A phenylalanine on a loop of the target, UPF0301 protein TBC1_12681 from Bacteroidota, is the landmark of this site, and a 66-residue minibinder gathers several side chains around its ring. All structures and binding effects described here are computed predictions, not experimental findings.

Target sequence: MEPIKIKPLAGRILISVPFLQDFYFRKSVVLLADHSEEGSFGIIINKPVDVKLSDVAVDFAGFDAPVYLGGPVKTDSLFFIHTRPDIIDDGVKILEGLYWGGNIETVKTLIREKRLSREDIRFFVGYAGWMANQLDQELEENSWVVSMTDLNQIIKTNPVDLWNQTLRKLGREYKLWVNYPPDPLMN

Starting binder: SFTEKELKKIFKKILKKIMKELKDDYGLTDEEIKKINNDEYEFSDGDLRFVEQLAKILGYSPDDDD

Predicted complex (target, then binder):
Amino acid sequence: MEPIKIKPLAGRILISVPFLQDFYFRKSVVLLADHSEEGSFGIIINKPVDVKLSDVAVDFAGFDAPVYLGGPVKTDSLFFIHTRPDIIDDGVKILEGLYWGGNIETVKTLIREKRLSREDIRFFVGYAGWMANQLDQELEENSWVVSMTDLNQIIKTNPVDLWNQTLRKLGREYKLWVNYPPDPLMN
Amino acid sequence: SFTEKELKKIFKKILKKIMKELKDDYGLTDEEIKKINNDEYEFSDGDLRFVEQLAKILGYSPDDDD
Repeated sequence: MEPIKIKPLAGRILISVPFLQDFYFRKSVVLLADHSEEGSFGIIINKPVDVKLSDVAVDFAGFDAPVYLGGPVKTDSLFFIHTRPDIIDDGVKILEGLYWGGNIETVKTLIREKRLSREDIRFFVGYAGWMANQLDQELEENSWVVSMTDLNQIIKTNPVDLWNQTLRKLGREYKLWVNYPPDPLMN
Repeated sequence: SFTEKELKKIFKKILKKIMKELKDDYGLTDEEIKKINNDEYEFSDGDLRFVEQLAKILGYSPDDDD
């Protein structure tokens, strides 16, 4: 008897399996922003790089937010998620309290005026994309586990712990993956 | 853009600087690290794209010393 699998949907997460991914997606948690018959896209939410946003984009001088590797698509472009729809217009709601994108000129203004804090917004270079049926095929091949999430899990969990935390919540059989890859004796 | 040889050289520099993060966040094993340092690791196209994105955002080049 197979457990019931959660379907991919905007606001749900993809949790990578440890054995089957190139470096890019190992131990990654992807937040889906859209899933349709035409394809899917999302963002890797747990891969910060030791680079400040101000180092990558001059318009964000003085805003010492970390930058995240969001995925391999459009890696020279900046994307963001935020929790302030009250002051940032044109975002797309992806789950309760969390928005994809929005008016970037408004974001720049809010940062210059010190009306936006690092906790309100997360910046990414690149995103993750799937062509039509591609994600469904990868799920059939067990490359990802789909799970529910909420704002607190995304915002309050240290990125380095997020993959482990999401796996532990899925049950006993996934907890063994938390220590994978084991120390060198596996190869 | 960088050649495959340049990306491999750059990745060795990145590995020296952020080894703990690459092990903890990406699951690189000690055996994989050894192979990378000895030029024995077989990089997939996805691995090379990962290295290229890291190099660009971190500001690495094949000629820089660490």

That ring, target Phe23, is surrounded by binder Phe11, Leu28, Tyr41, Phe43, Asp47 and Phe50. The binder's third helix also meets target Tyr24 and a nonpolar patch of target Val49, Val51, Leu69 and Val125. Below, residues belong to the binder unless labelled as the target's.

## Design 1: Glu32 to Tyr

After Glu32 to Tyr, predicted affinity is far lower than in the starting design. Glu32, on the second helix, forms a salt bridge with target Arg26. Tyrosine rests against the arginine but cannot pair with its charge, which likely explains the drop. Arg49 also loses its hydrogen bond to the backbone of target Pro72.

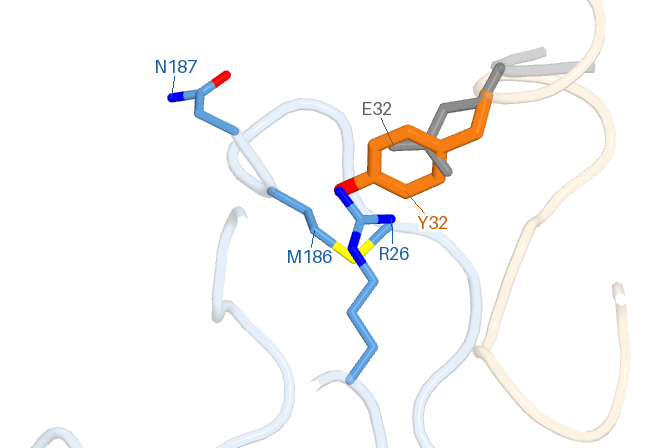
Glu32 to Tyr near target Arg26, with the old side chain gray, the new one orange and target residues blue. In every panel, a dashed line is a polar contact in that particular model; the text follows the consensus of the predictions, so the two can differ.

## Design 2: Leu28 to Phe

In the modelled complex, Leu28 to Phe is roughly affinity-neutral. Either side chain at this loop position lies against target Phe23, suggesting that both offer adequate nonpolar surface. Tyr26 and Tyr41 gain contacts with target Arg26, while Ser44 loses its hydrogen bond to target Asp22. The mutation is not kept.

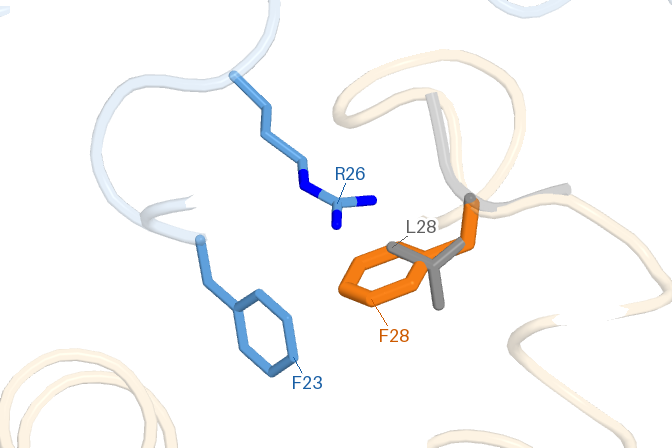
Leu28 to Phe beside target Phe23 and Arg26.

## Design 3: Positions 11, 31, 47 and 58

Combining Phe11 to Trp, Glu31 to Phe, Asp47 to Asn and Leu58 to Ala is expected to impair binding severely. Beforehand, Phe11 and Asp47 touch target Phe23, and Leu58 touches target Val49. The variant cannot be placed reliably, so crowding by tryptophan and lost coverage by alanine are only possible explanations.

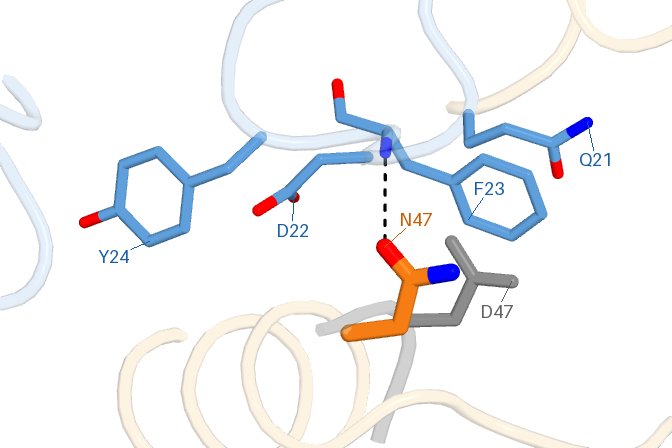
Asp47 to Asn with target Gln21, Asp22, Phe23 and Tyr24.

## Design 4: Glu31 to Ile

The Glu31 to Ile variant has predicted affinity similar to the best design so far, which remains the starting one. Neither residue at this second-helix position holds a lasting contact with the target, so the added nonpolar surface apparently goes unused.

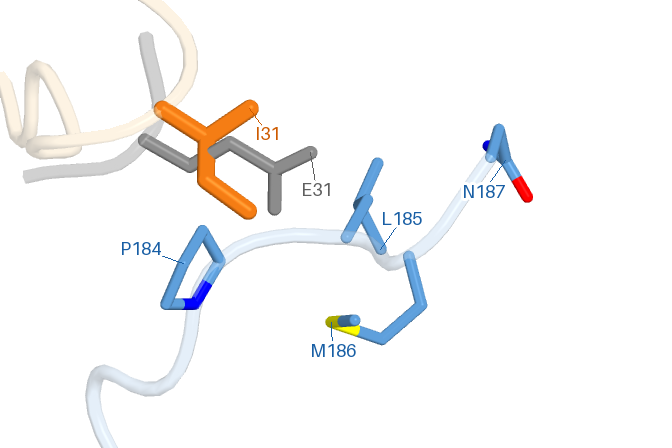
Glu31 to Ile with target Pro184, Leu185, Met186 and Asn187.

## Design 5: Asp24 to Tyr

After Asp24 to Tyr, computed affinity is lower. This first-helix residue hydrogen-bonds to target Lys27 through its backbone, and tyrosine does the same. Elsewhere, Phe43 leaves target Phe23, but the contacts give no clear local cause. The mutation is dropped.

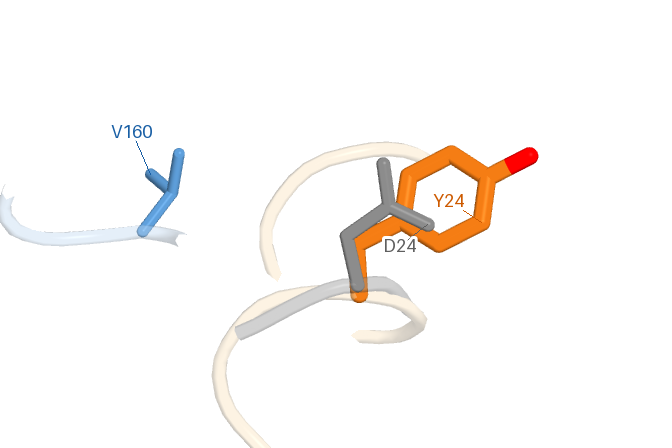
Asp24 to Tyr with target Val160.

## Design 6: Positions 24, 31, 47 and 50

Together, Asp24 to Val, Glu31 to His, Asp47 to Tyr and Phe50 to Met are predicted to be strongly affinity-reducing. In the starting design, Asp47 hydrogen-bonds to the backbone of target Phe23, and Phe50 lies against target Phe23 and Tyr24. Disturbing this aromatic cluster is a plausible cause, but no dependable complex emerges and no mutation can be singled out.

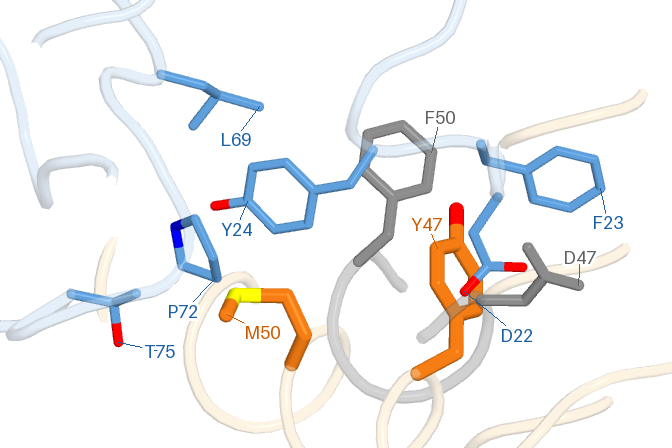
Phe50 to Met and Asp47 to Tyr, overlaid on the earlier complex near target Asp22, Phe23 and Tyr24.

## Design 7: Ile18 to Lys

Ile18 to Lys probably improves binding, according to the prediction. Isoleucine on the first helix has no stable target partner, whereas the long, positive lysine reaches target Asp50. That new salt bridge is the likeliest source of the gain. Tyr41 also gains a hydrogen bond to target Arg26, and Ser44 loses one to target Asp22. This becomes the best design so far.

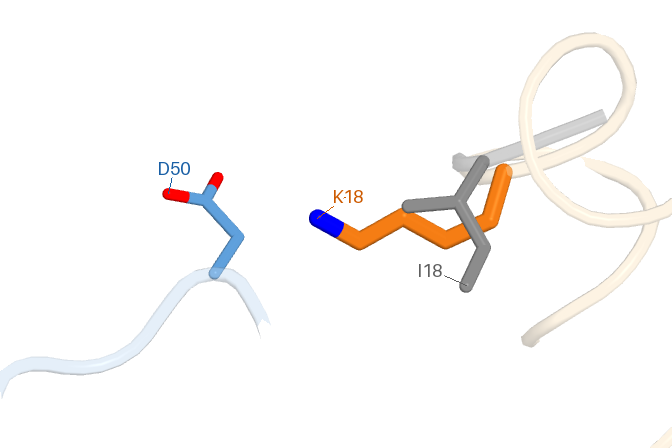
Ile18 to Lys beside target Asp50.

## Design 8: Positions 11, 28, 46 and 57

With Phe11 to His, Leu28 to His, Gly46 to Ser and Ile57 to Ala, predicted affinity is far below that of the best design so far. Polar histidines replace two nonpolar neighbours of target Phe23, and alanine truncates a side chain that meets target Val51 and Val125. Gly46 only grazes target Asp22 and Tyr24. Lost hydrophobic burial may be responsible, though the variant's placement is uncertain.

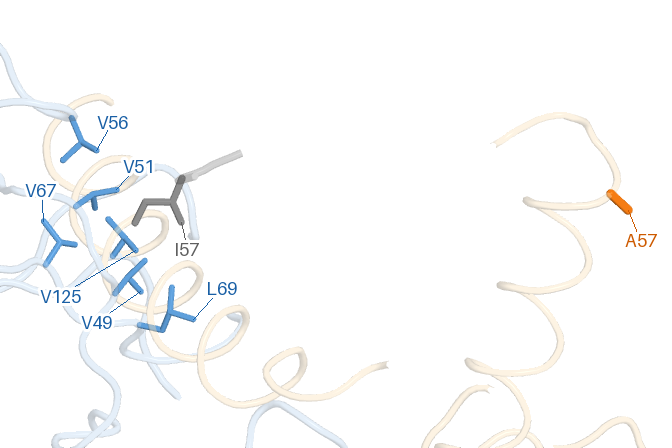
Ile57 to Ala, overlaid on the earlier complex among target Val49, Val51, Leu69 and Val125.

## Design 9: Positions 11, 26, 47 and 53

After Phe11 to Leu, Tyr26 to Glu, Asp47 to Met and Gln53 to Asn, modelled affinity is much lower. Gln53 hydrogen-bonds to target Tyr24 and the backbone of target Val125, and asparagine may be too short to do so. The other mutations alter residues touching target Phe23 and Lys47. Without a trustworthy structure, the cause stays open.

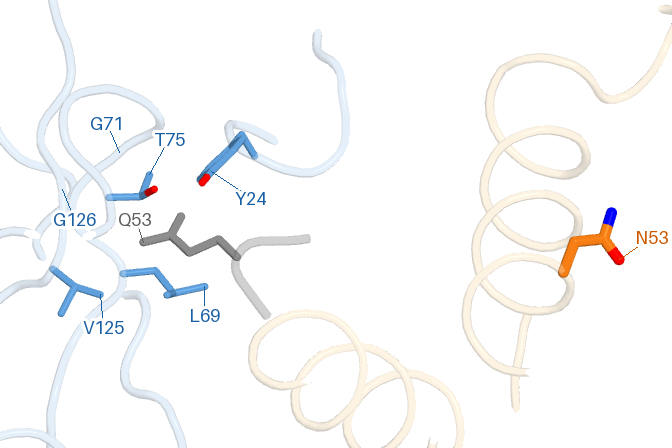
Gln53 to Asn, overlaid on the earlier complex near target Tyr24, Leu69, Thr75 and Val125.

## Design 10: Positions 18, 32, 47 and 58

In the computed complex, Lys18 to Glu, Glu32 to Asp, Asp47 to Asn and Leu58 to Met are together strongly affinity-reducing. The binder shifts, with Glu18 against target Leu69 and Asn47 bonded to the backbone of target Gln21. The salt bridges to target Asp50 and Arg26 vanish, plausibly through charge reversal and shorter reach respectively. Position 58 also loses target Val49. Design 7 stays in place.

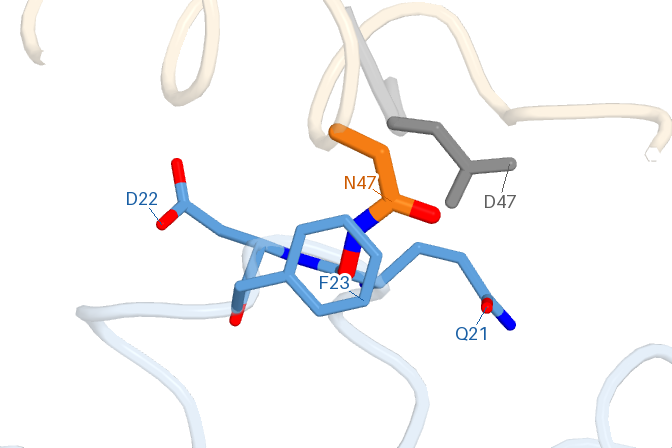
Asp47 to Asn near target Gln21, Asp22 and Phe23, with the earlier binder overlaid on the new complex.

## Design 11: Positions 21, 24, 25 and 28

Combining Glu21 to Leu, Asp24 to Glu, Asp25 to Val and Leu28 to Phe is predicted to improve binding. Leu21 makes a new contact with target Val49. Val25 keeps the backbone hydrogen bond to target Lys47 and nestles against target Lys47 and Pro48, whose backbones Tyr26 now hydrogen-bonds. Phe28 stays on target Phe23, while position 24 releases target Lys27.

Better nonpolar coverage by the first helix may explain the gain, since Leu28 to Phe alone changes little in Design 2, but the other mutations are not tested separately. All four join Lys18 in the best design so far.

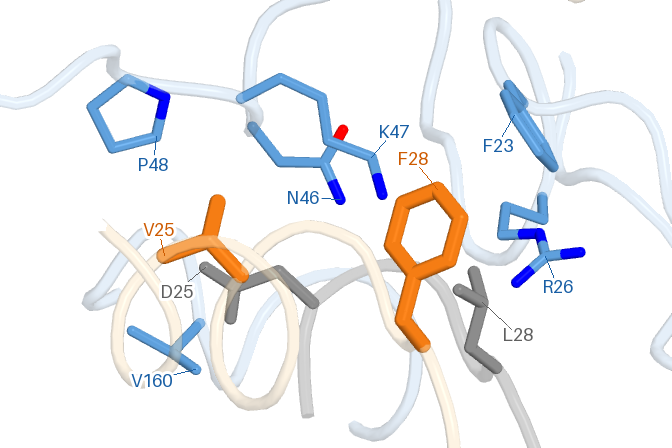
Asp25 to Val and Leu28 to Phe with target Phe23, Arg26, Lys47 and Pro48.

## Design 12: Positions 27, 28, 49 and 58

The variant with Gly27 to Ser, Phe28 to Met, Arg49 to Gln and Leu58 to Tyr has predicted affinity similar to the best design so far. Ser27 engages target Arg26, and Tyr58 extends from target Val49 to target Asp50 and Val51. Met28 still meets target Phe23. However, Gln49 retains only a backbone hydrogen bond to target Tyr24, and binder Val51, Gln53 and Leu54 give up contacts. Gains and losses may cancel, and nothing is carried forward.

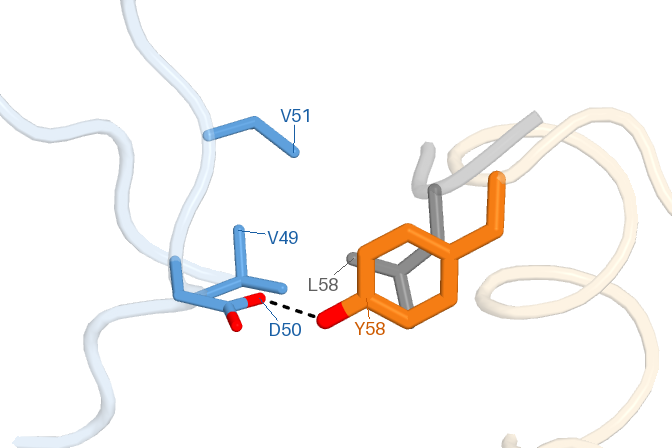
Leu58 to Tyr beside target Val49, Asp50 and Val51.

## Design 13: Tyr41 to Val

After Tyr41 to Val, expected affinity is about the same. The smaller loop residue no longer reaches target Phe23, perhaps tolerably because other side chains still enclose the ring. Arg49 gains a hydrogen bond to the backbone of target Pro72. Tyr41 is retained.

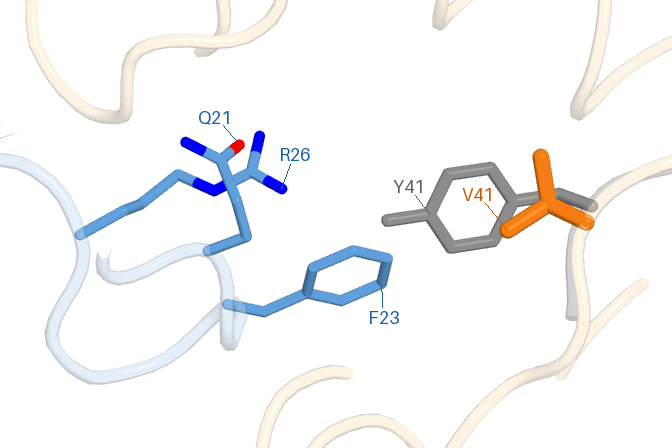
Tyr41 to Val with target Gln21, Phe23 and Arg26.

## Design 14: Positions 28, 53, 57 and 58

Phe28 to Met, Gln53 to Glu, Ile57 to Val and Leu58 to Tyr together probably impair binding in the model. Glu53 loses the hydrogen bonds to target Tyr24 and the backbones of target Gly71 and Val125, possibly because glutamate lacks the amide's donor group. Val57 trades target Val125 for target Val51, and position 58 leaves target Val49. Any of these may contribute, and none is kept.

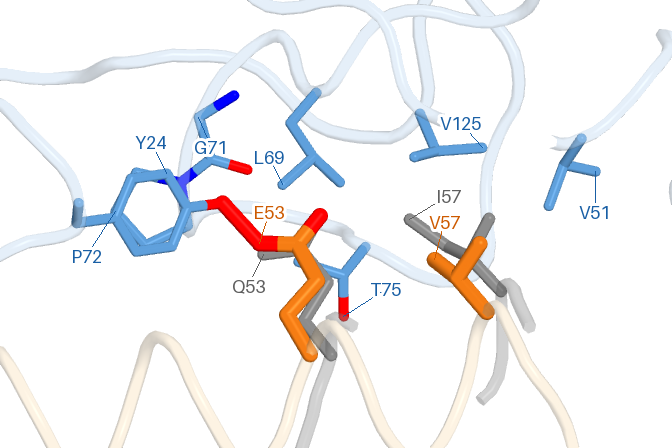
Gln53 to Glu and Ile57 to Val near target Tyr24, Val51, Gly71 and Val125.

## Design 15: Positions 28, 29, 37 and 53

Combining Phe28 to Leu, Thr29 to Asp, Asn37 to Leu and Gln53 to Arg is expected to impair binding greatly. Leu28 still touches target Phe23, and positions 29 and 37 have no lasting contacts before or after. Suspicion therefore falls on the bulkier Arg53, which hydrogen-bonds to target Thr75 in place of glutamine's network, though its effect is not isolated.

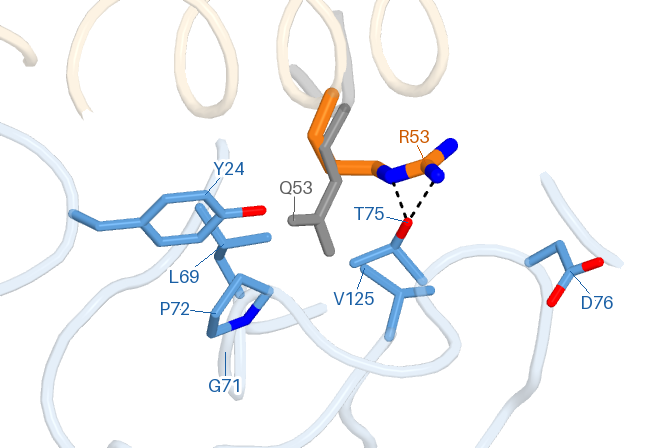
Gln53 to Arg among target Tyr24, Leu69, Gly71, Thr75 and Val125.

## What the target wants

The best design overall is Design 11, predicted to bind better than the start. It carries Ile18 to Lys, Glu21 to Leu, Asp24 to Glu, Asp25 to Val and Leu28 to Phe.

Final binder: SFTEKELKKIFKKILKKKMKLLKEVYGFTDEEIKKINNDEYEFSDGDLRFVEQLAKILGYSPDDDD

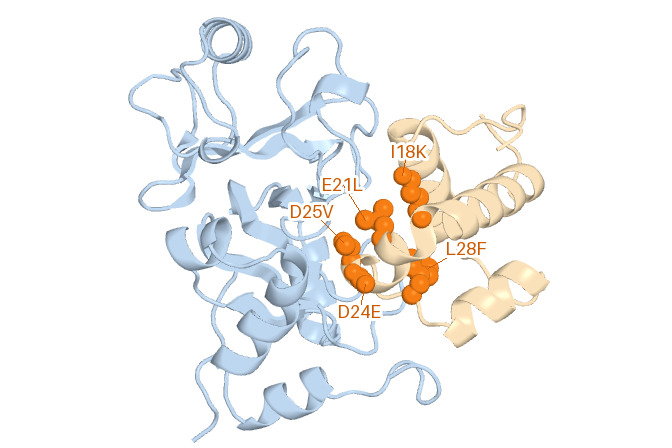
The final complex, with the target pale blue, the binder pale orange and mutated side chains as orange spheres.

The predictions favor a nonpolar enclosure for target Phe23, built from Phe11, Phe43, Phe50 and leucine or phenylalanine at 28, with Asp47 bonding to the target backbone. They also favor hydrophobic residues at 21, 25, 54, 57 and 58 along the target loop around Val49, and glutamine at 53 for its hydrogen bonds. Most of this rests on grouped mutations.

Single mutations support two charge pairs: Lys18 with target Asp50, and Glu32 with target Arg26. Positions 31 and 41 appear more forgiving. The predictions argue against breaking those salt bridges, placing tyrosine at 24 and, less directly, replacing Gln53 or making the enclosure of target Phe23 more polar.